# Designing a minibinder against ribosomal protein uS4: a trial-by-trial walk through the interface

The target is the small ribosomal subunit protein uS4 from *Acetivibrio thermocellus*, possibly just one domain of it. In the ribosome, uS4 binds ribosomal RNA, which fits its very basic surface.

Target sequence: MARYTGASCRLCRREGEKLYLKGERCTTNKCAIARRGYAPGQHGQNKKKLSEYGLQLREKQKARRYYGILEGQFRRYFEMAVKKKGITGENLLQILESRLDNVVYRMGLAVSRREARQLVRHGHFTVNGKRVDIPSYLVKVGDVIAVKEKSKSSPKMQSNKEYAAGRPRPKWLEYDAEEMSGKVVALPAREDIDLPIRENLIVELYSK

The site is mostly helical. It has a greasy strip (L50, Y53, L57, with L70 in a loop) and many basic residues around it: K47, K60, R64, R65, R114, R117 and R121. H43 and Y38 lie towards one end, Q118 and H122 towards the other.

The binder is a 76-residue minibinder whose first helix makes nearly all the contacts. Its acids (E24, D25, D31, D32, D36) faced arginines, while I7, L10, I11 and I14 covered K47, L50 and Y53.

Starting binder: DDDDEEIMRLIRAIARMIIEDMIEDAEWKRDDLVHDLVYMITNGDSDPEDIIEVIEKIEKLNREIERLRMMLAALQ

Folding the sequences together gives this model.
Amino acid sequence: MARYTGASCRLCRREGEKLYLKGERCTTNKCAIARRGYAPGQHGQNKKKLSEYGLQLREKQKARRYYGILEGQFRRYFEMAVKKKGITGENLLQILESRLDNVVYRMGLAVSRREARQLVRHGHFTVNGKRVDIPSYLVKVGDVIAVKEKSKSSPKMQSNKEYAAGRPRPKWLEYDAEEMSGKVVALPAREDIDLPIRENLIVELYSK
Amino acid sequence: DDDDEEIMRLIRAIARMIIEDMIEDAEWKRDDLVHDLVYMITNGDSDPEDIIEVIEKIEKLNREIERLRMMLAALQ
């Protein structure tokens, strides 16, 4: 008896019943209908679902990697974004952009968001004159983020000050190079976020 | 057939992304603890028991990362 080669069993799946095109194989559990019992159109829907899920997952990972955020915290920010008025995807990015470690990076006082996180954790920054060592601290309009006075003279901070001089800043941040400080003058808007992602895919991923 | 092969290719890609995400999360946690460890030692104020706890957490994450890497390799 000839082995299964595909095309004939595809016709059986299309018709939704056995057509006995493979002889003895059609009477065994090796028949495609006996194994699966579905029409070819269902493959297309399953493939579409998997492709969409893969795209959604990839977009979430882009956002998480960009901001350096663990899945658990990222999920919590999504929940916050759902509760806020407005477009959930834009709310999510606004929350992520408002993290202290990101603000330090956007000021140019760290060469990466990971470095910014470590500098914050080690107490090198103040918010409104008080030391804040929590990278996930969410800044508000009016907050002033500055390098702690003792930290300004360190070789790392002086190197980063030089980097900051040549780097562009978003419209919602006013930076004072002499004081090594920045003021949050507006809420971050989607247009100020240069991450090339489709945030609606992230919303779809977390929605049922 | 060709549709089944495509579906399995997508499933494998998604499974790899999930495991890679878990590795990255574990690596992020481990590296964060390593920075804490260095800071605790260099600043001198930390209780030895607290330092030992951080070391133990690092080793636990190292074992988890290795386990996940083996799972990822088996998936290929």

Every structure and every verdict here was computed; nothing was measured at the bench. Each trial changed the best design so far, "the template". Edited residues are always the binder's, and the residues they touch are the target's.

## 1. E6L, I7L and D32E

The substitutions were E6->L, I7->L and D32->E. E6 sat against K47, I7 against H43 and K47, and D32 paired with R117 and R121. The binder with all three was predicted to bind the target less avidly than the template, which stayed as it was. L6 hardly met K47, L7 swapped H43 for N46, and E32 kept both arginines and added R114. W28 lost its contact with R114. Losing an acid beside K47 may have hurt, though the trio can't be separated.

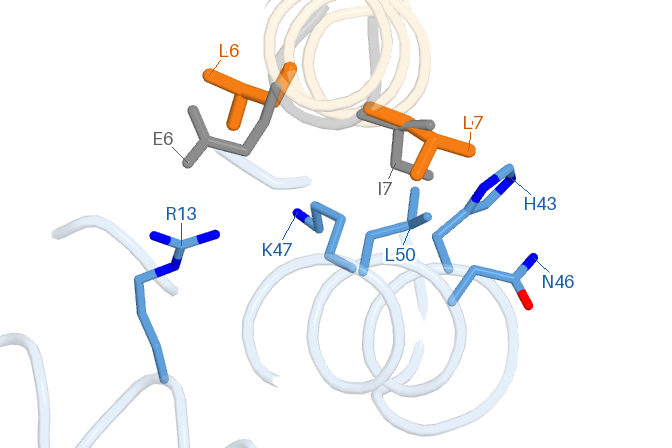
Close-up of E6->L and I7->L near H43, N46, K47 and L50, with the old side chains in gray, the new ones in orange and the target's residues in blue. Each close-up shows one of several predicted models, with close polar atoms joined by dashes; the text counts only contacts that most of the models share.

## 2. D1Y, D21Y and D32E

Here D1->Y, D21->Y and D32->E went in together. D1 formed a salt bridge with R13, D21 lay against Q61, and D32 held R117 and R121. The model's annotation for this binder: the trio makes it bind the target much worse. The template was kept. No reliable placement came out, so there are no new contacts to read. Two acids were lost from a binder facing a basic surface, which probably weakened the attraction.

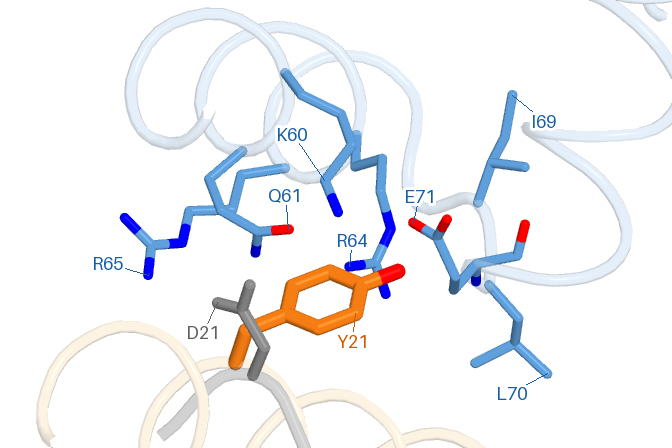
Close-up of D21->Y, laid onto the template's pose, near Q61, R64, R65 and L70.

## 3. M17K, I18V and E24D

The substitutions were M17->K, I18->V and E24->D. M17 packed against G54, I18 made only slight contact with Y53 and L57, and E24 formed a salt bridge with R65. Per the model, binding after these changes moved sharply downward relative to the template, which was retained. The interface could not be placed with confidence. K17 brought a positive charge to an already basic surface, a likely problem, but the other two edits may share the blame.

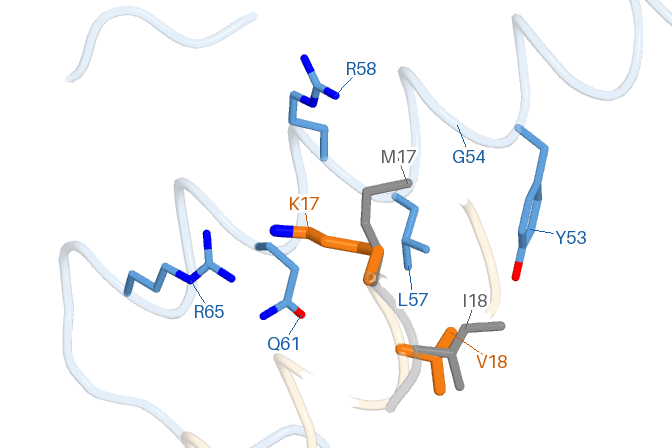
Close-up of M17->K and I18->V, laid onto the template's pose, near Y53, G54, L57 and R58.

## 4. I7E, I14N and E66A

This trial combined I7->E, I14->N and E66->A. I7 touched H43 and K47, I14 covered L50 and Y53, and E66, on the second helix, had no steady contact. The predicted outcome was a large loss of binding to the target, and the template stood. Without a dependable pose, the contacts don't show which substitution was responsible.

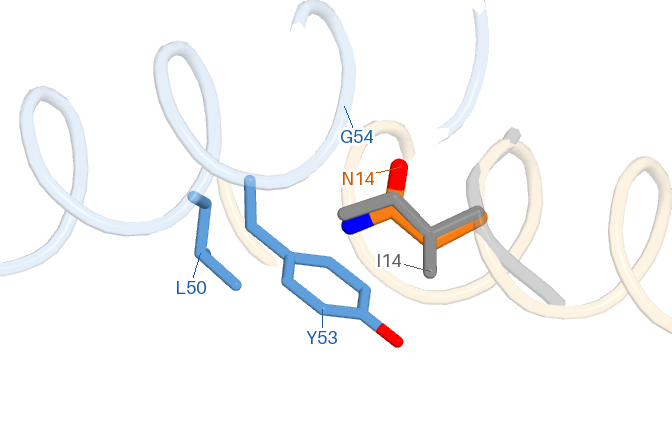
Close-up of I14->N, laid onto the template's pose, near L50, Y53 and G54.

## 5. D4L, I14W and D25R

The edits were D4->L, I14->W and D25->R. D4 bridged to R36 and hydrogen-bonded to H43, I14 packed on L50 and Y53, and D25 paired with R64 while resting on L70. The binder with this set was predicted to bind the target far less avidly than the template, which was not replaced. Its pose was too uncertain to read. R25 would put like charge near R64 where there had been a salt bridge, a plausible cause.

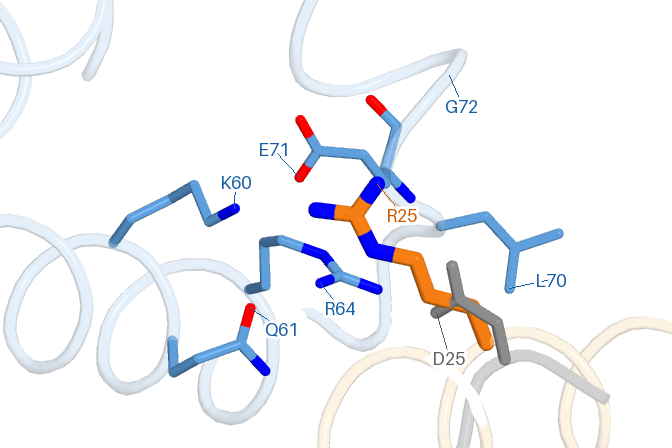
Close-up of D25->R, laid onto the template's pose, near K60, R64, L70 and E71.

## 6. L10F, I14D and I18R

L10->F, I14->D and I18->R were tried together. L10 packed on K47 and L50, I14 on L50 and Y53, and I18 lightly on Y53 and L57. The model's annotation: these substitutions make the binder bind the target much worse. The template remained. No new contacts could be trusted. D14 would set a charge against the greasy L50 and Y53, which probably counted against it.

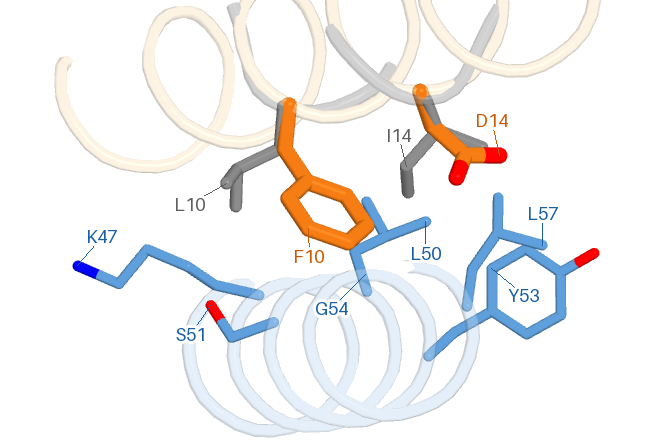
Close-up of L10->F and I14->D, laid onto the template's pose, near K47, L50, Y53 and L57.

## 7. D25I, D32A and D36W

These were D25->I, D32->A and D36->W. D25 paired with R64, D32 with R117 and R121, and D36 with R121. Per the model, binding moved steeply downward relative to the template, which was kept. The predicted complex was not reliable enough to interpret. All three substitutions removed an acid that faced arginine, so lost charge pairing is the likely reason.

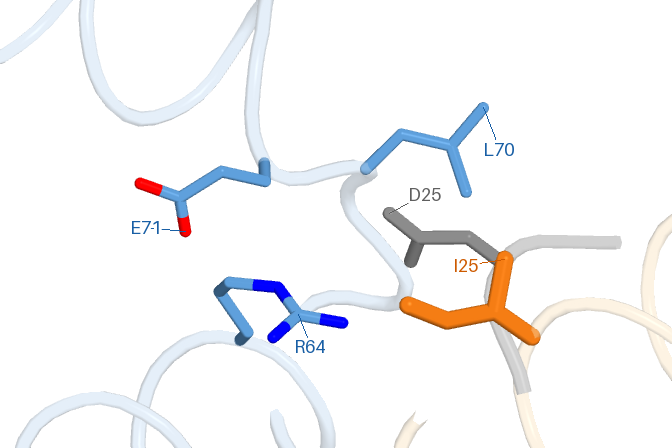
Close-up of D25->I near R64, L70 and E71.

## 8. L10M, H35D and M71Q

The trio was L10->M, H35->D and M71->Q. L10 packed on K47 and L50, H35 on Q118, and M71 had no steady contact. The predicted outcome was a gain in binding to the target, so all three became part of the template. M10 kept its contacts and reached S51. D35 stayed on Q118 and hydrogen-bonded to H122, while D32 gained a salt bridge with R114. Q71 still touched nothing steadily. Another acid near this basic end may have helped.

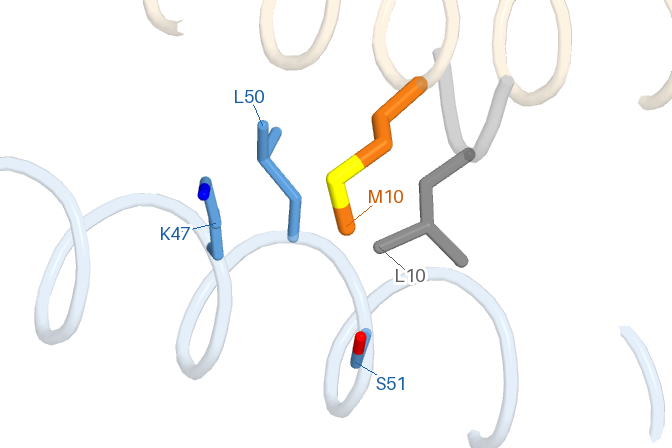
Close-up of L10->M near K47, L50 and S51.

## 9. I14N, A26N and M70R

Next came I14->N, A26->N and M70->R. I14 packed on L50 and Y53; A26 and M70 had no steady contacts. The binder with these three was predicted to bind the target more avidly than the template, and they were carried forward. The pose shifted. N14 hydrogen-bonded to the backbone of L50 and packed on Y53 and L57, I7 reached Y38, and W28 reached R64 and R65. N26 and R70 still touched nothing steadily. The amide's polarity suits that new hydrogen bond, though the shift may matter as much.

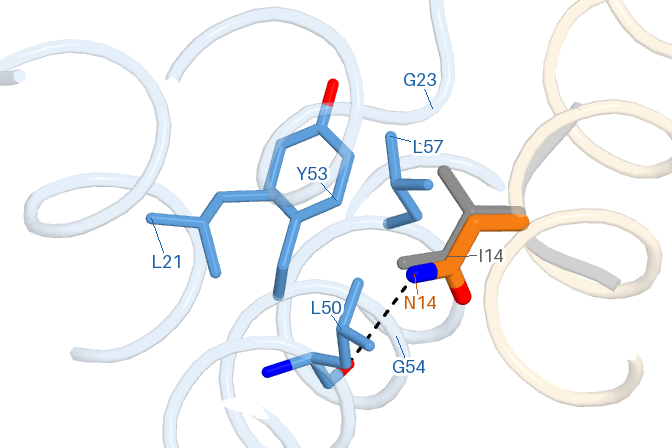
Close-up of I14->N, with the old binder laid onto the new pose, near L50, Y53, G54 and L57.

## 10. D4H, E6D and N14D

The substitutions were D4->H, E6->D and N14->D. D4 now only grazed Y38, E6 packed on and bridged to K47, and N14 held the L50 backbone, Y53 and L57. The model's annotation: the set makes the binder bind the target much worse. The template was unchanged. The binder settled in a different pose, where H4 and D6 had no steady contact and D14 hydrogen-bonded to S51 and packed on Y53. The shorter D6 may reach K47 less easily, but the new pose clouds any single cause.

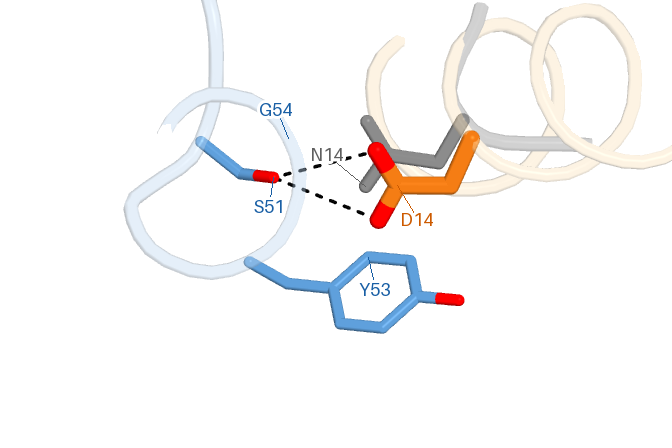
Close-up of N14->D, with the old binder laid onto the new pose, near S51, Y53 and G54.

## 11. D21W, D25Y and W28E

D21->W, D25->Y and W28->E were combined. D21 bridged to K60 and R64 and hydrogen-bonded to Q61. D25 paired with R64, packed on L70 and E71, and hydrogen-bonded to E71's backbone. W28 spread over R64, R65, G68, I69 and L70. Per the model, binding moved far downward relative to the template, which held its place. No pose was firm enough to describe. The loss of two acids and a broad aromatic contact probably explains it.

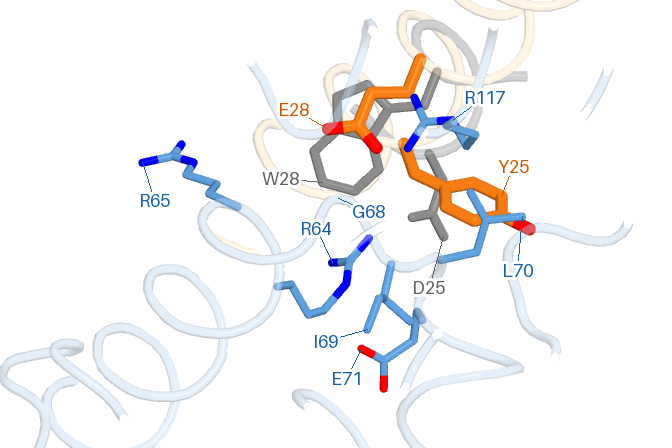
Close-up of D25->Y and W28->E, laid onto the template's pose, near R64, R65, L70 and E71.

## 12. D4N, I7R and D32P

The edits were D4->N, I7->R and D32->P. D4 grazed Y38, I7 packed on Y38, H43 and K47, and D32 packed on R117 and R121 with a salt bridge to R117. The predicted outcome was a large loss of binding to the target, leaving the template in place. The new interface stayed unresolved. Proline disrupts helices, and position 32 lies within one, so P32 is a strong suspect.

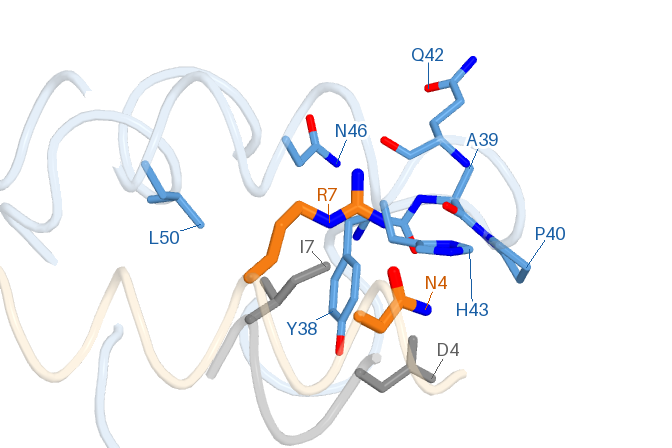
Close-up of D4->N and I7->R, laid onto the template's pose, near Y38, H43, N46 and L50.

## 13. I18N, E24D and D35T

This set was I18->N, E24->D and D35->T. I18 packed on L57 and the target's own E24, the binder's E24 bridged to R65, and D35 packed on Q118 and hydrogen-bonded to H122. The binder with these edits was predicted to bind the target far less avidly than the template, which stayed. The model offered no pose worth interpreting. T35 gave up a negative charge at the basic end, a possible factor among three.

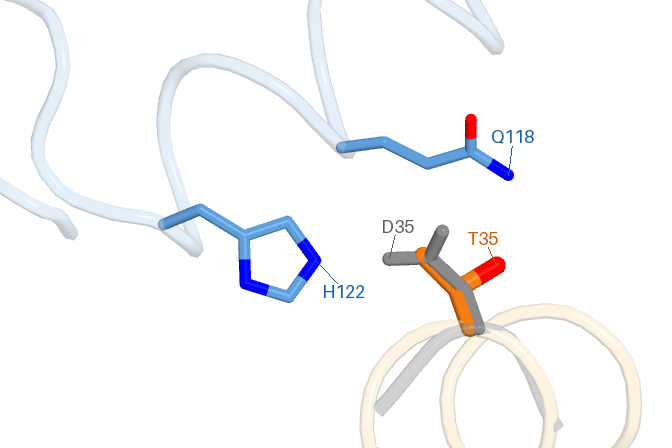
Close-up of D35->T, laid onto the template's pose, near Q118 and H122.

## 14. I7E, N14I and I18E

I7->E, N14->I and I18->E were tried. I7 packed on Y38, H43 and K47, N14 held the L50 backbone, Y53 and L57, and I18 packed on L57 and the target's E24. The model's annotation: the set makes the binder bind the target about the same. The template was not changed. After a shift in pose, E7 hydrogen-bonded to H43 and N46 and packed on L50, and I14 packed on L50 and Y53. E18 hydrogen-bonded to Y4, Y53 and the backbone of A7, while M17 lost G54. New polar contacts may have offset the lost ones.

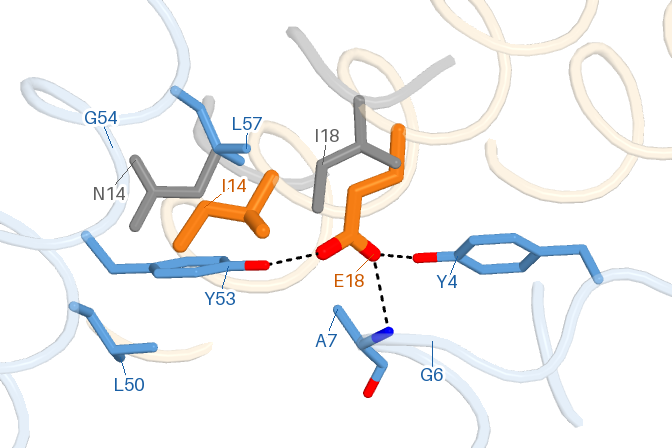
Close-up of N14->I and I18->E near Y4, A7, L50 and Y53.

## 15. I11F, A15L and D35N

The substitutions were I11->F, A15->L and D35->N. I11 packed on L50, A15 had no steady contact, and D35 touched Q118 and H122. Per the model, binding moved neither clearly up nor down relative to the template, which was retained. F11 reached C12, L19 and L50, and L15 met L11. N35 kept Q118 but lost H122, which D36 picked up as D32 hydrogen-bonded to Q118. Larger greasy side chains may have made up for the lost charge.

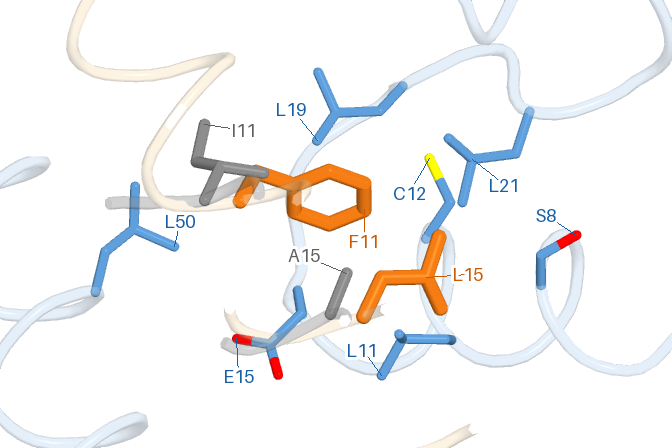
Close-up of I11->F and A15->L near L11, C12, L19 and L50.

## 16. D31E, D32R and D36H

Here D31->E, D32->R and D36->H were combined. D31 bridged to R114, D32 to R117 and D36 to R121. The predicted outcome was a large loss of binding to the target, and the template was kept. No trustworthy contacts emerged. R32 would turn attraction to R117 into repulsion, the likeliest fault.

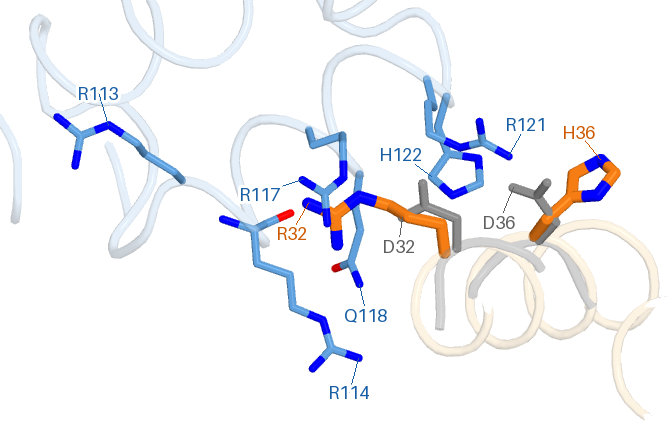
Close-up of D32->R and D36->H, laid onto the template's pose, near R114, R117, R121 and H122.

## 17. I7S, M17L and Y39R

The trio was I7->S, M17->L and Y39->R. I7 packed on Y38, H43 and K47, M17 on G54, L57 and R58, and Y39 on H122. The binder with these changes was predicted to bind the target more avidly than the template, and all three were carried forward. S7 kept only Y38. L17 held L57 and R58, and its backbone hydrogen-bonded to Q61. R39 still packed on H122 despite like charge near R121. D35 gained a salt bridge with R121 but left Q118, D32 no longer packed on R117, and M10 lost S51. The new D35 pairing may have helped; the contacts don't isolate a cause.

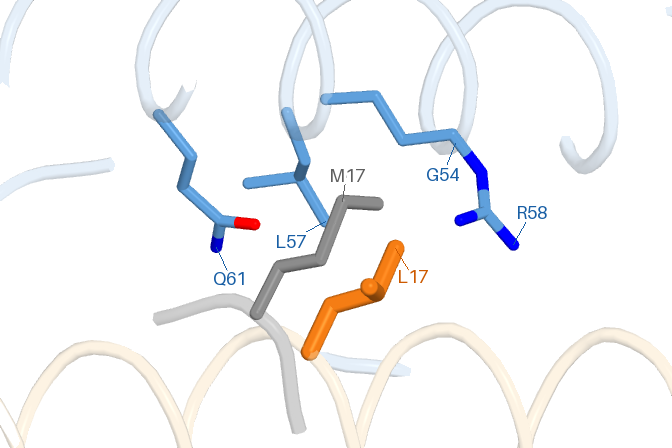
Close-up of M17->L near G54, L57, R58 and Q61.

## 18. I18E, W28L and Q71M

The substitutions were I18->E, W28->L and Q71->M. I18 packed on L57, W28 on R64, R65, G68, I69 and L70, and Q71 on T27. The model's annotation: the trio makes the binder bind the target much worse. The template stood. In a shifted pose, E18 hydrogen-bonded to and packed on Y53, L28 kept only G68 and L70, and M71 had no steady contact. N14 hydrogen-bonded to S51 and L17 met G54, but R16 came near K48, a like charge. E6 and M10 lost K47, and S7 lost Y38. The smaller, non-aromatic L28 probably gave up useful contact with the arginines.

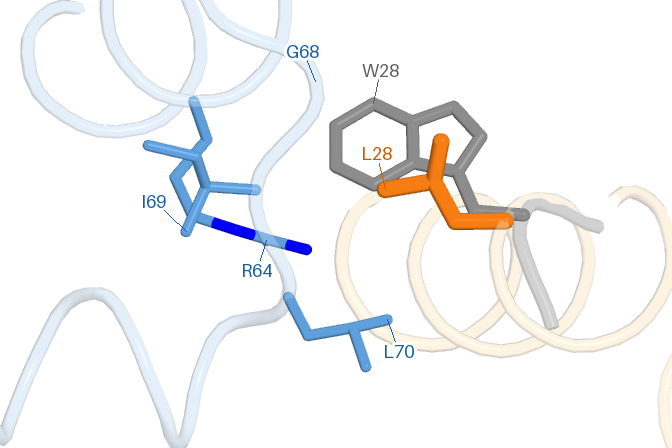
Close-up of W28->L, with the old binder laid onto the new pose, near R64, G68, I69 and L70.

## The best design, and what this target wants

The best design was the template from trial 17, predicted to bind far better than the starting binder. It carries I7S, L10M, I14N, M17L, A26N, H35D, Y39R, M70R and M71Q.

Final binder: DDDDEESMRMIRANARLIIEDMIEDNEWKRDDLVDDLVRMITNGDSDPEDIIEVIEKIEKLNREIERLRRQLAALQ

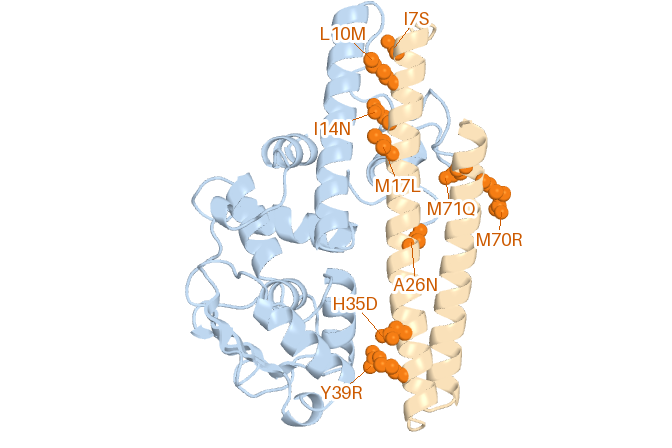
The whole final complex, with the target in pale blue, the binder in pale orange and the side chains that differ from the start as orange spheres.

The predictions favor a row of acids along the first helix: D21 for K60 and R64, E24 for R65, D25 for R64, D31 for R114, and D32, D35 and D36 for R121, with D32 also pairing with R117. No replacement at 21, 24, 25, 31, 32 or 36 came out ahead, even glutamate for aspartate at 32 or the reverse at 24, though each arrived in company. At 35, asparagine came out level in its set.

Between the acids, the predictions favor a broad aromatic at 28: W28 covers R64, R65 and L70, and sets with glutamate or leucine there fared badly. Near L50, Y53 and L57, uncharged side chains look best: methionine at 10, isoleucine or perhaps phenylalanine at 11, asparagine or isoleucine at 14, and leucine at 17. Aspartate at 14 was in two poor sets. Position 18 is safest as isoleucine; glutamate there gave mixed results. Position 7 tolerates serine and perhaps glutamate.

Above all, avoid adding positive charge opposite the target's arginines and lysines, or proline within the helix. R39, which packs on H122, shows that the first rule has exceptions at the edge.